The target is a P-II family nitrogen regulator from Cupriavidus, or possibly one domain of it. Its site is a mostly helical surface, and the binder is a 125-residue nanobody.

Target sequence: MKQIIAIIPPHRLESVETALHEAGHLPGFTWFRVRGHPRGTGPHHAFTGAEWNPDAHNQVAVMMFCADEDSDNIISALRLSAYTGNRHDGLIAVVNVESILRIRTGERGDAAV

Starting nanobody: QVQLVESGGGVVQTGDSLMLSCTVSGHTDGITVLGWFRQTPRKQREFVAAINWENDIAIYGNSVKGRFTVSRDNAKNMVYLRMNSLKPEDTAVYFCAVHANPDSRHVGAEYMDYWGQGTQVTVSS

Structure prediction before any mutation:
Amino acid sequence: MKQIIAIIPPHRLESVETALHEAGHLPGFTWFRVRGHPRGTGPHHAFTGAEWNPDAHNQVAVMMFCADEDSDNIISALRLSAYTGNRHDGLIAVVNVESILRIRTGERGDAAV
Amino acid sequence: QVQLVESGGGVVQTGDSLMLSCTVSGHTDGITVLGWFRQTPRKQREFVAAINWENDIAIYGNSVKGRFTVSRDNAKNMVYLRMNSLKPEDTAVYFCAVHANPDSRHVGAEYMDYWGQGTQVTVSS
Repeated sequence: MKQIIAIIPPHRLESVETALHEAGHLPGFTWFRVRGHPRGTGPHHAFTGAEWNPDAHNQVAVMMFCADEDSDNIISALRLSAYTGNRHDGLIAVVNVESILRIRTGERGDAAV
Repeated sequence: QVQLVESGGGVVQTGDSLMLSCTVSGHTDGITVLGWFRQTPRKQREFVAAINWENDIAIYGNSVKGRFTVSRDNAKNMVYLRMNSLKPEDTAVYFCAVHANPDSRHVGAEYMDYWGQGTQVTVSS
């Protein structure tokens, strides 16, 4: 069981949604708006004139849980759809899930998602 | 406009491999995703695979993952679908299609701006 968290450009959320829908058995995902502090090229949080406007620190986090065998295709879906080629395309983190439990049914592991 | 032509379809046996090609021509500026879809007479169009036009990252529908591979040759404006371990369930008309919007990377059929005419793949038992 994996947890996948992706930080993506906000305007890519709809593209990410369509790619995740087509990539297989994704039971669902949660997204929320975040403000990031990226590794900029200026000293100490400085915005450079050519780097990006202040609103570029606004990003979207997308979070989901999946079976181990689904993680690579989900990562590819995120990379395909969130890509802009620009410096601040974000990142994808993959974390092992020690345990997961569906509150309503008590189902555990892959059955919980 | 953009024109898409599929080729390489045919009749094969269960377990065989086949490679489809999609030739992309015309005004190709702004293409960001190429997708492969398939249609049987009794089912809605099914997503097969897609490739990002810029970074070559591919994704696959669950029914073909591990058996199919998409790749492209930008010098020839061609995209390929290599289909291995074919099953009778893979019998369909296969279409390539492109999403042409520089600001998005949609893979769903409803977002595709240009479609090919399709090529038949038939897998015998």

Numbering runs sequentially along each chain and follows no antibody scheme. The nanobody's CDR2 loop lies mainly against target residues S76 to Y83, while CDR3 follows the target helix from R12 to E22. All structures and binding outcomes here are computational predictions, and none comes from an assay. Each trial alters the best design so far, called the parent, and is compared with it.

## Trial 1

What does I57T do in CDR2? Predicted affinity decreases sharply. The parent's isoleucine rests against target S76, R79 and L80, whereas the variant cannot be placed reliably. Threonine is shorter and carries a hydroxyl, and that polarity probably suits the surface around target L80 poorly.

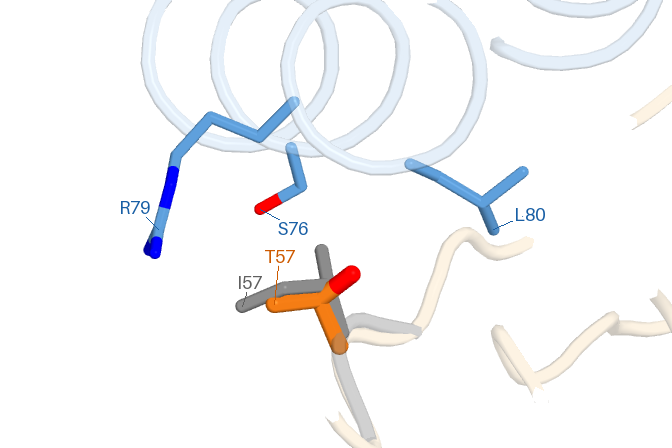
I57T on the parent's pose, with the old side chain gray, the new one orange, and target S76, R79 and L80 blue. Dashes in these pictures mark polar contacts in a single prediction; the text counts only contacts that most of the models share.

## Trial 2

How does E54V, also in CDR2, fare? The modelled interaction gets weaker. Glutamate lies against target Y83, but valine only grazes it. The shorter, branched side chain seems to lack the reach to cover the ring.

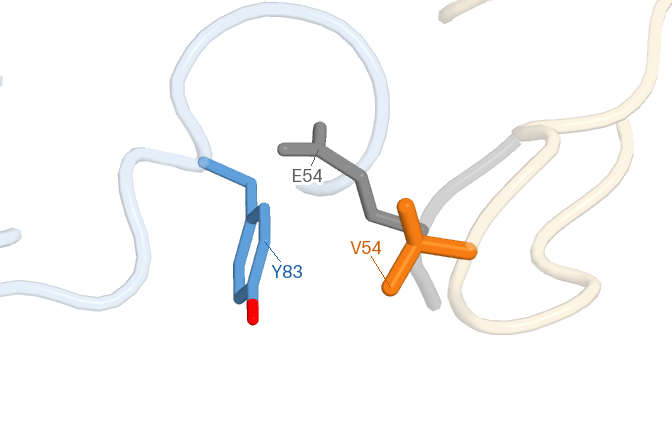
E54V beside target Y83.

## Trial 3

What follows from I59T at the end of CDR2? The predicted effect is strongly negative. Isoleucine spans two target helices, touching A19 on one and S76, A77 and L80 on the other. With threonine, no dependable complex emerges, plausibly because a small polar group fills this largely nonpolar space badly.

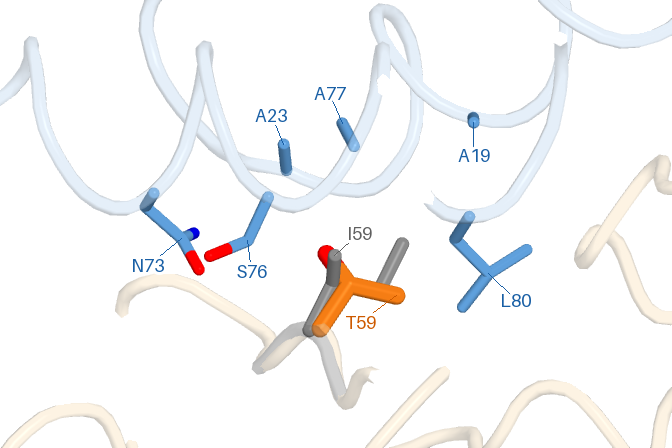
I59T on the parent's pose, among target A19, S76, A77 and L80.

## Trial 4

What happens when N52D+R105L alters CDR2 and CDR3 together? Predicted affinity decreases greatly, and the binding geometry becomes uncertain. In the parent, N52 hydrogen-bonds to the backbone of target L80, while R105 touches target L80 and S81 and lies near the like-charged target R12. This trial alone cannot apportion the loss.

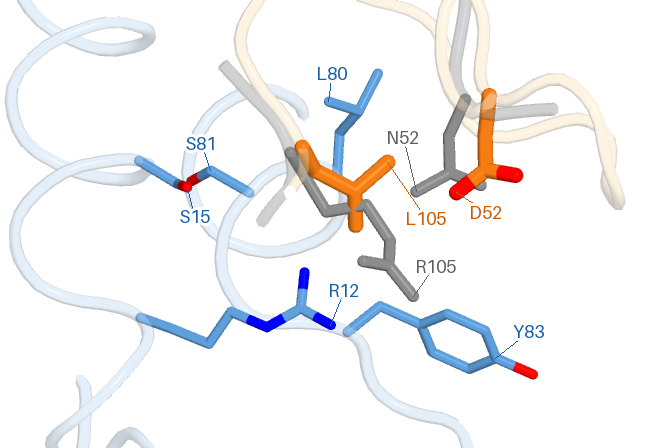
N52D+R105L with target R12, S15, L80, S81 and Y83.

## Trial 5

And what of R105L alone? The modelled interaction gets much stronger, and this variant becomes the parent. Leucine keeps the backbone hydrogen bond to target S15 and nestles against target R12, S81 and Y83, probably replacing charge repulsion with useful packing. Nearby, binder H106 switches its hydrogen bond from target T18 to S15, and the backbone of binder V107 bonds to T18.

This points to N52D as the harmful part of the previous pair, perhaps because aspartate cannot donate a hydrogen bond to a backbone carbonyl as asparagine can.

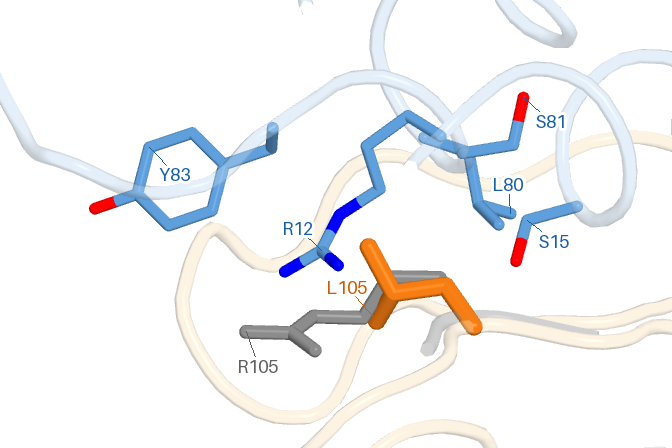
R105L with target R12, S15, L80, S81 and Y83.

## Trial 6

What comes of reversing a CDR3 charge with E110R? The substitution is predicted to be deleterious. Binder E110 sits near target E22, so a positive charge might seem attractive, yet arginine finds no lasting partner. The hydrogen bonds from binder H106 to target S15 and from binder V107 to target T18 also vanish, suggesting that the loop is disturbed.

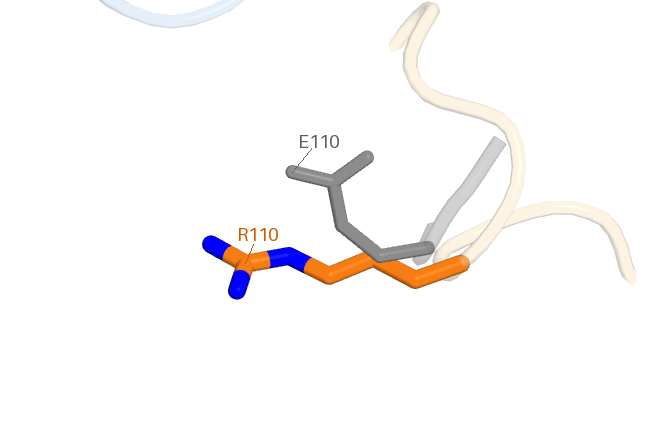
E110R, with no target residue near enough to draw.

## Trial 7

Does the choice of isomer matter in I59L? It does, as predicted affinity decreases steeply. Leucine keeps target A19 and A77 and reaches A23, but gives up S76 and L80. Its CDR2 neighbours N52 and I57 lose packing too. Together with I59T, this suggests that the position needs isoleucine's shape as well as its nonpolar character.

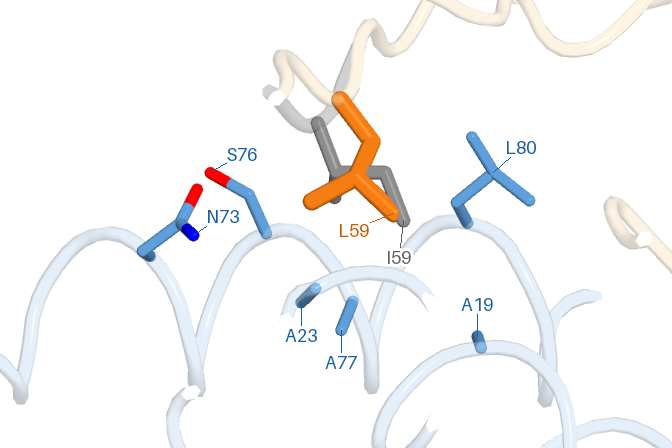
I59L among target A19, A23, S76, A77 and L80.

## Trial 8

How does CDR3 respond to V107Q? The modelled interaction gets far weaker. Valine sits against target A19 and E22 while its backbone bonds to target T18. The glutamine variant has no trustworthy placement, and its longer, polar side chain may not fit so close to the helix.

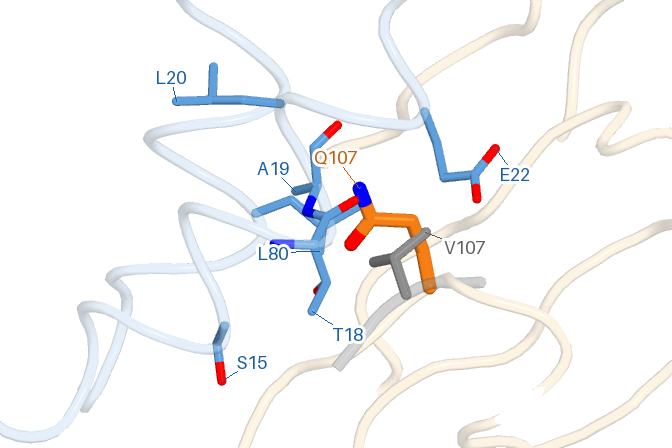
V107Q on the parent's pose, near target T18, A19 and E22.

## Trial 9

What does the CDR2 pair D56G+I57V do? Predicted affinity increases, and both substitutions pass into the parent. Valine retains isoleucine's contacts with target S76, R79 and L80, position 56 makes no stable contact before or after, and binder E54 gains a hydrogen bond to target Y83.

Glycine might let the loop settle differently, but neither substitution can be credited alone. Since valine is about the size of threonine, the earlier I57T loss looks more like a matter of polarity than of length.

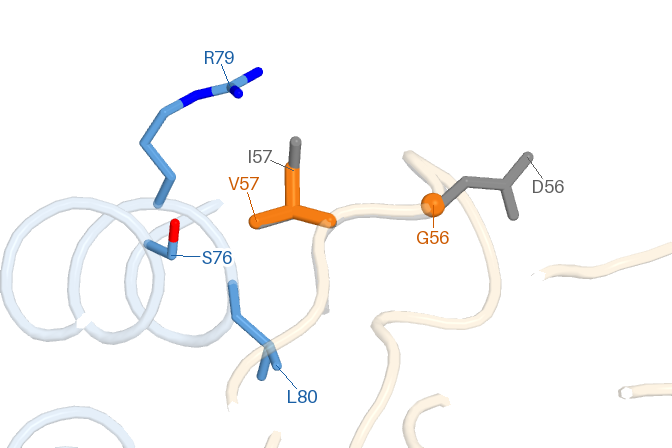
D56G+I57V with target S76, R79 and L80.

## Trial 10

What if H106K+V107K puts two lysines in CDR3? The predicted effect is heavily negative, with no convincing bound arrangement. The parent's H106 touches target E14, S15 and T18, and its V107 touches target A19 and E22. Although the glutamates offer opposite charges, flexible lysines probably cannot reproduce that compact fit. Either substitution could be responsible.

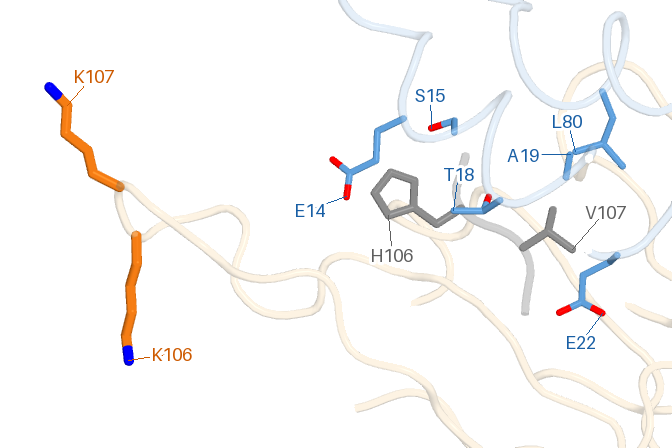
H106K+V107K on the parent's pose, along target E14, S15, T18, A19 and E22.

## Trial 11

What does an aromatic ring do in CDR3, with S104Y? Predicted affinity decreases by a wide margin. Serine only brushes target R12 and S15, and tyrosine adds merely a glancing contact with target H11. Meanwhile target T18 loses its packing with binder H106 and its hydrogen bond with binder V107. The added bulk appears to unsettle the loop for little return.

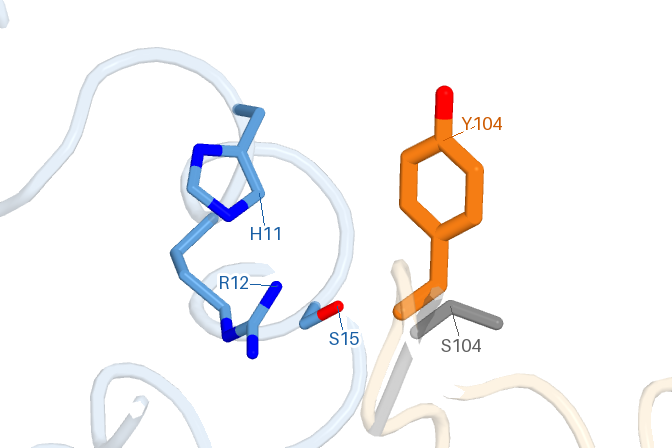
S104Y near target H11, R12 and S15.

## Trial 12

How does N52W+V107E, with one substitution in each contacting loop, turn out? It is predicted to be highly deleterious, leaving the nanobody's position unresolved. Tryptophan may be too large to mimic asparagine's bond to the target L80 backbone, and glutamate would bring a negative charge to where valine meets target E22. The two effects cannot be separated.

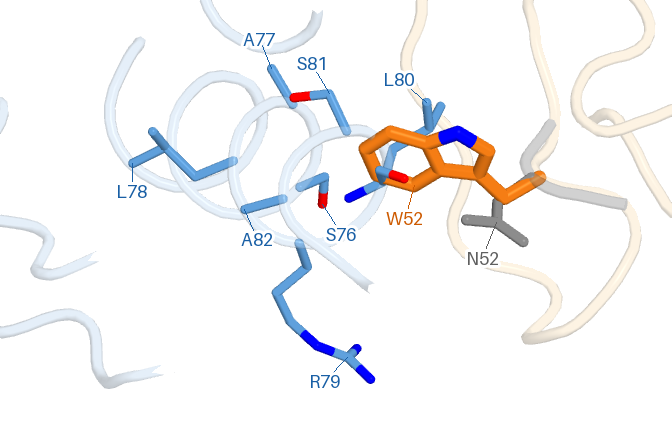
N52W on the parent's pose, beside target residues S76 to A82.

## Trial 13

What about N55R+V107L, again spanning CDR2 and CDR3? The modelled interaction gets much weaker, and no reliable complex is found. In the parent, N55 leans on target Y83 and V107 on target A19 and E22. Leucine stays nonpolar but could crowd the helix, though the long, charged arginine could equally be the cause.

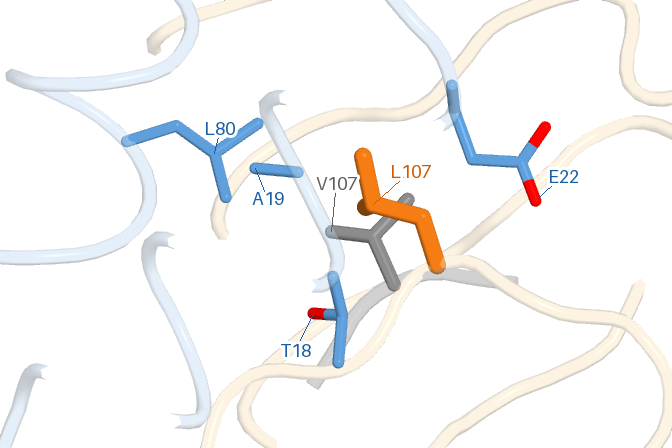
V107L on the parent's pose, with target T18, A19, E22 and L80.

## Trial 14

Where does N52W+G108Y lead? Predicted affinity decreases drastically, and the binding mode is unclear. The pair removes the CDR2 asparagine that bonds to target L80 and puts a ring on a CDR3 glycine that just skims target E22. Crowding is plausible at either position, but neither substitution is tested alone.

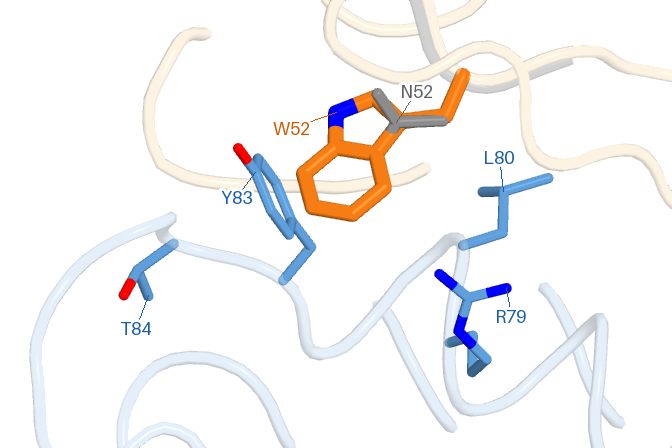
N52W on the parent's pose, near target R79, L80, Y83 and T84.

## Trial 15

What is the result of E54T+G108L? The predicted effect is strongly negative, without a well-defined complex. Threonine may fall short of target Y83, which binder E54 both touches and hydrogen-bonds, echoing E54V. Leucine may also restrict a CDR3 backbone that relies on glycine's freedom. Their shares of the loss are unknown.

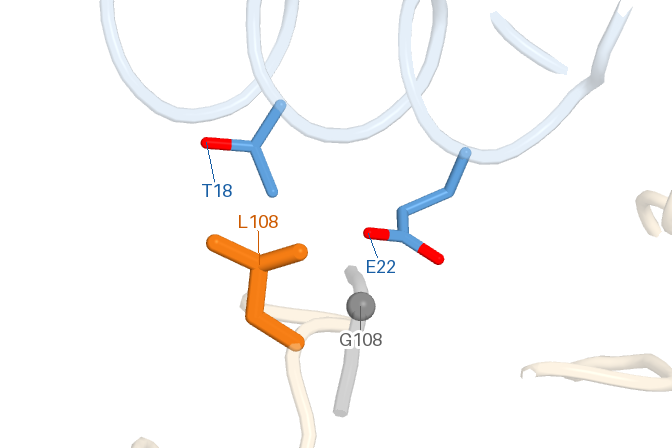
G108L near target T18 and E22.

## Trial 16

How does a branched side chain fare in CDR3, with S104I? The modelled interaction gets far weaker. Like serine, isoleucine hardly meets the target. Binder L105 loses target S81, and binder H106 leaves target S15 to hydrogen-bond with E14 and T18. Binder N55 also gains a bond to the target R79 backbone, so new hydrogen bonds do not guarantee improvement. As with tyrosine, extra bulk probably shifts the loop.

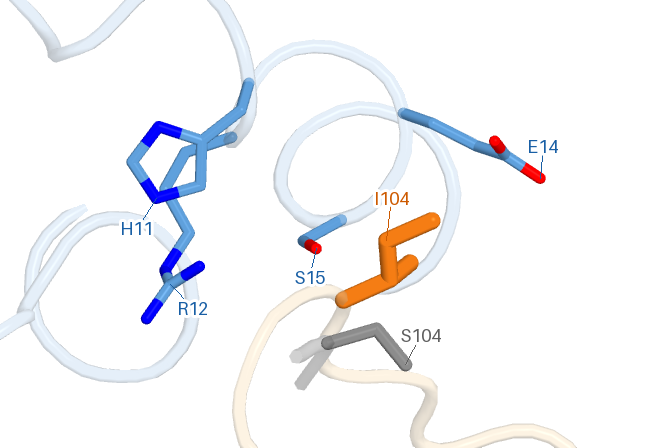
S104I near target H11, R12, E14 and S15.

## Trial 17

What happens when L105R+E110G restores one CDR3 charge and removes another? The pair is predicted to be roughly neutral, and the parent stays. Arginine again lies near target R12, glycine removes the negative charge near target E22, and binder E54 loses its hydrogen bond to target Y83. Relieving one repulsion may offset restoring the other, although E110G is not tested alone.

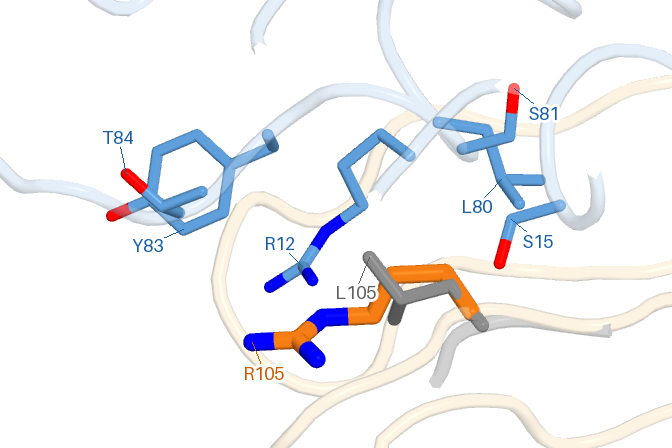
L105R with target R12, S15, L80, S81 and Y83.

## Trial 18

What does G30S do in CDR1? Predicted affinity is essentially unchanged, so the parent is kept. Neither glycine nor serine makes a persistent contact with the target, which probably explains the indifference.

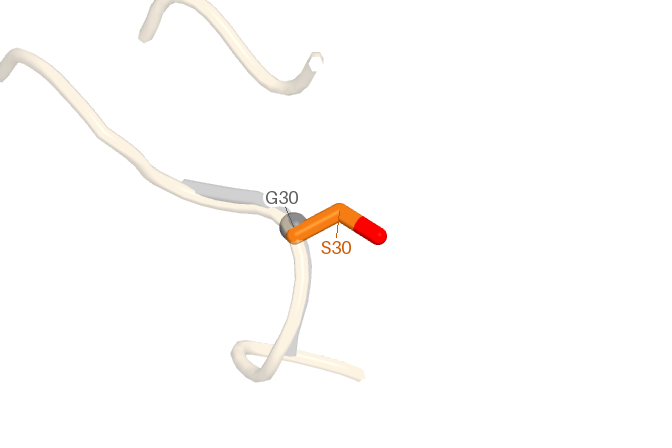
G30S, with no target residue near enough to draw.

## The resulting design

The best design overall is R105L+D56G+I57V. Its predicted affinity is far higher than that of the starting nanobody, and its interface is modelled with confidence.

Final sequence: QVQLVESGGGVVQTGDSLMLSCTVSGHTDGITVLGWFRQTPRKQREFVAAINWENGVAIYGNSVKGRFTVSRDNAKNMVYLRMNSLKPEDTAVYFCAVHANPDSLHVGAEYMDYWGQGTQVTVSS

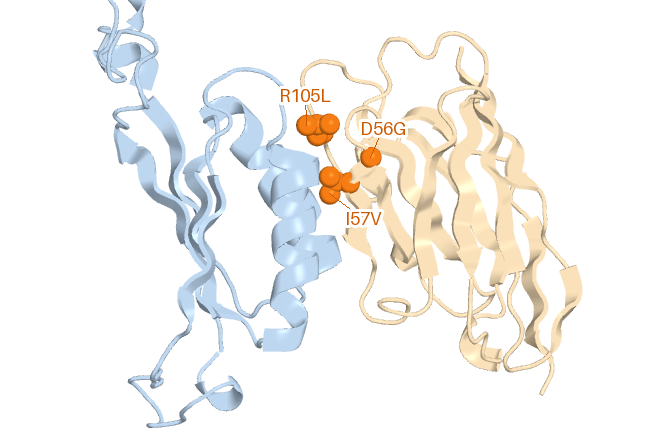
The whole final complex, with the target pale blue, the binder pale orange and the side chains that differ from the start as orange spheres.

What, then, does this target want from a binder? In CDR2, the predictions favor nonpolar, beta-branched side chains against target L80 and its neighbours: isoleucine at 59, and valine at 57 alongside glycine at 56. They also favor binder N52 for its bond to the target backbone and binder E54 for its reach to target Y83. Framework residues F47, Y60, N62 and K65 add contacts but are untested.

In CDR3, the predictions favor leucine at 105 beside target R12, with binder H106 and V107 close against the helix and the small S104 and G108 on either side. The evidence for positions 106 and 108 comes only from paired substitutions.

The predictions argue against polar threonine at binder positions 57 and 59, leucine at 59, aspartate at 52, valine at 54, bulk at 104, glutamine at 107 and arginine at 110. On this surface, a close fit that preserves the neighbouring hydrogen bonds appears to count for more than added size or an opposite charge.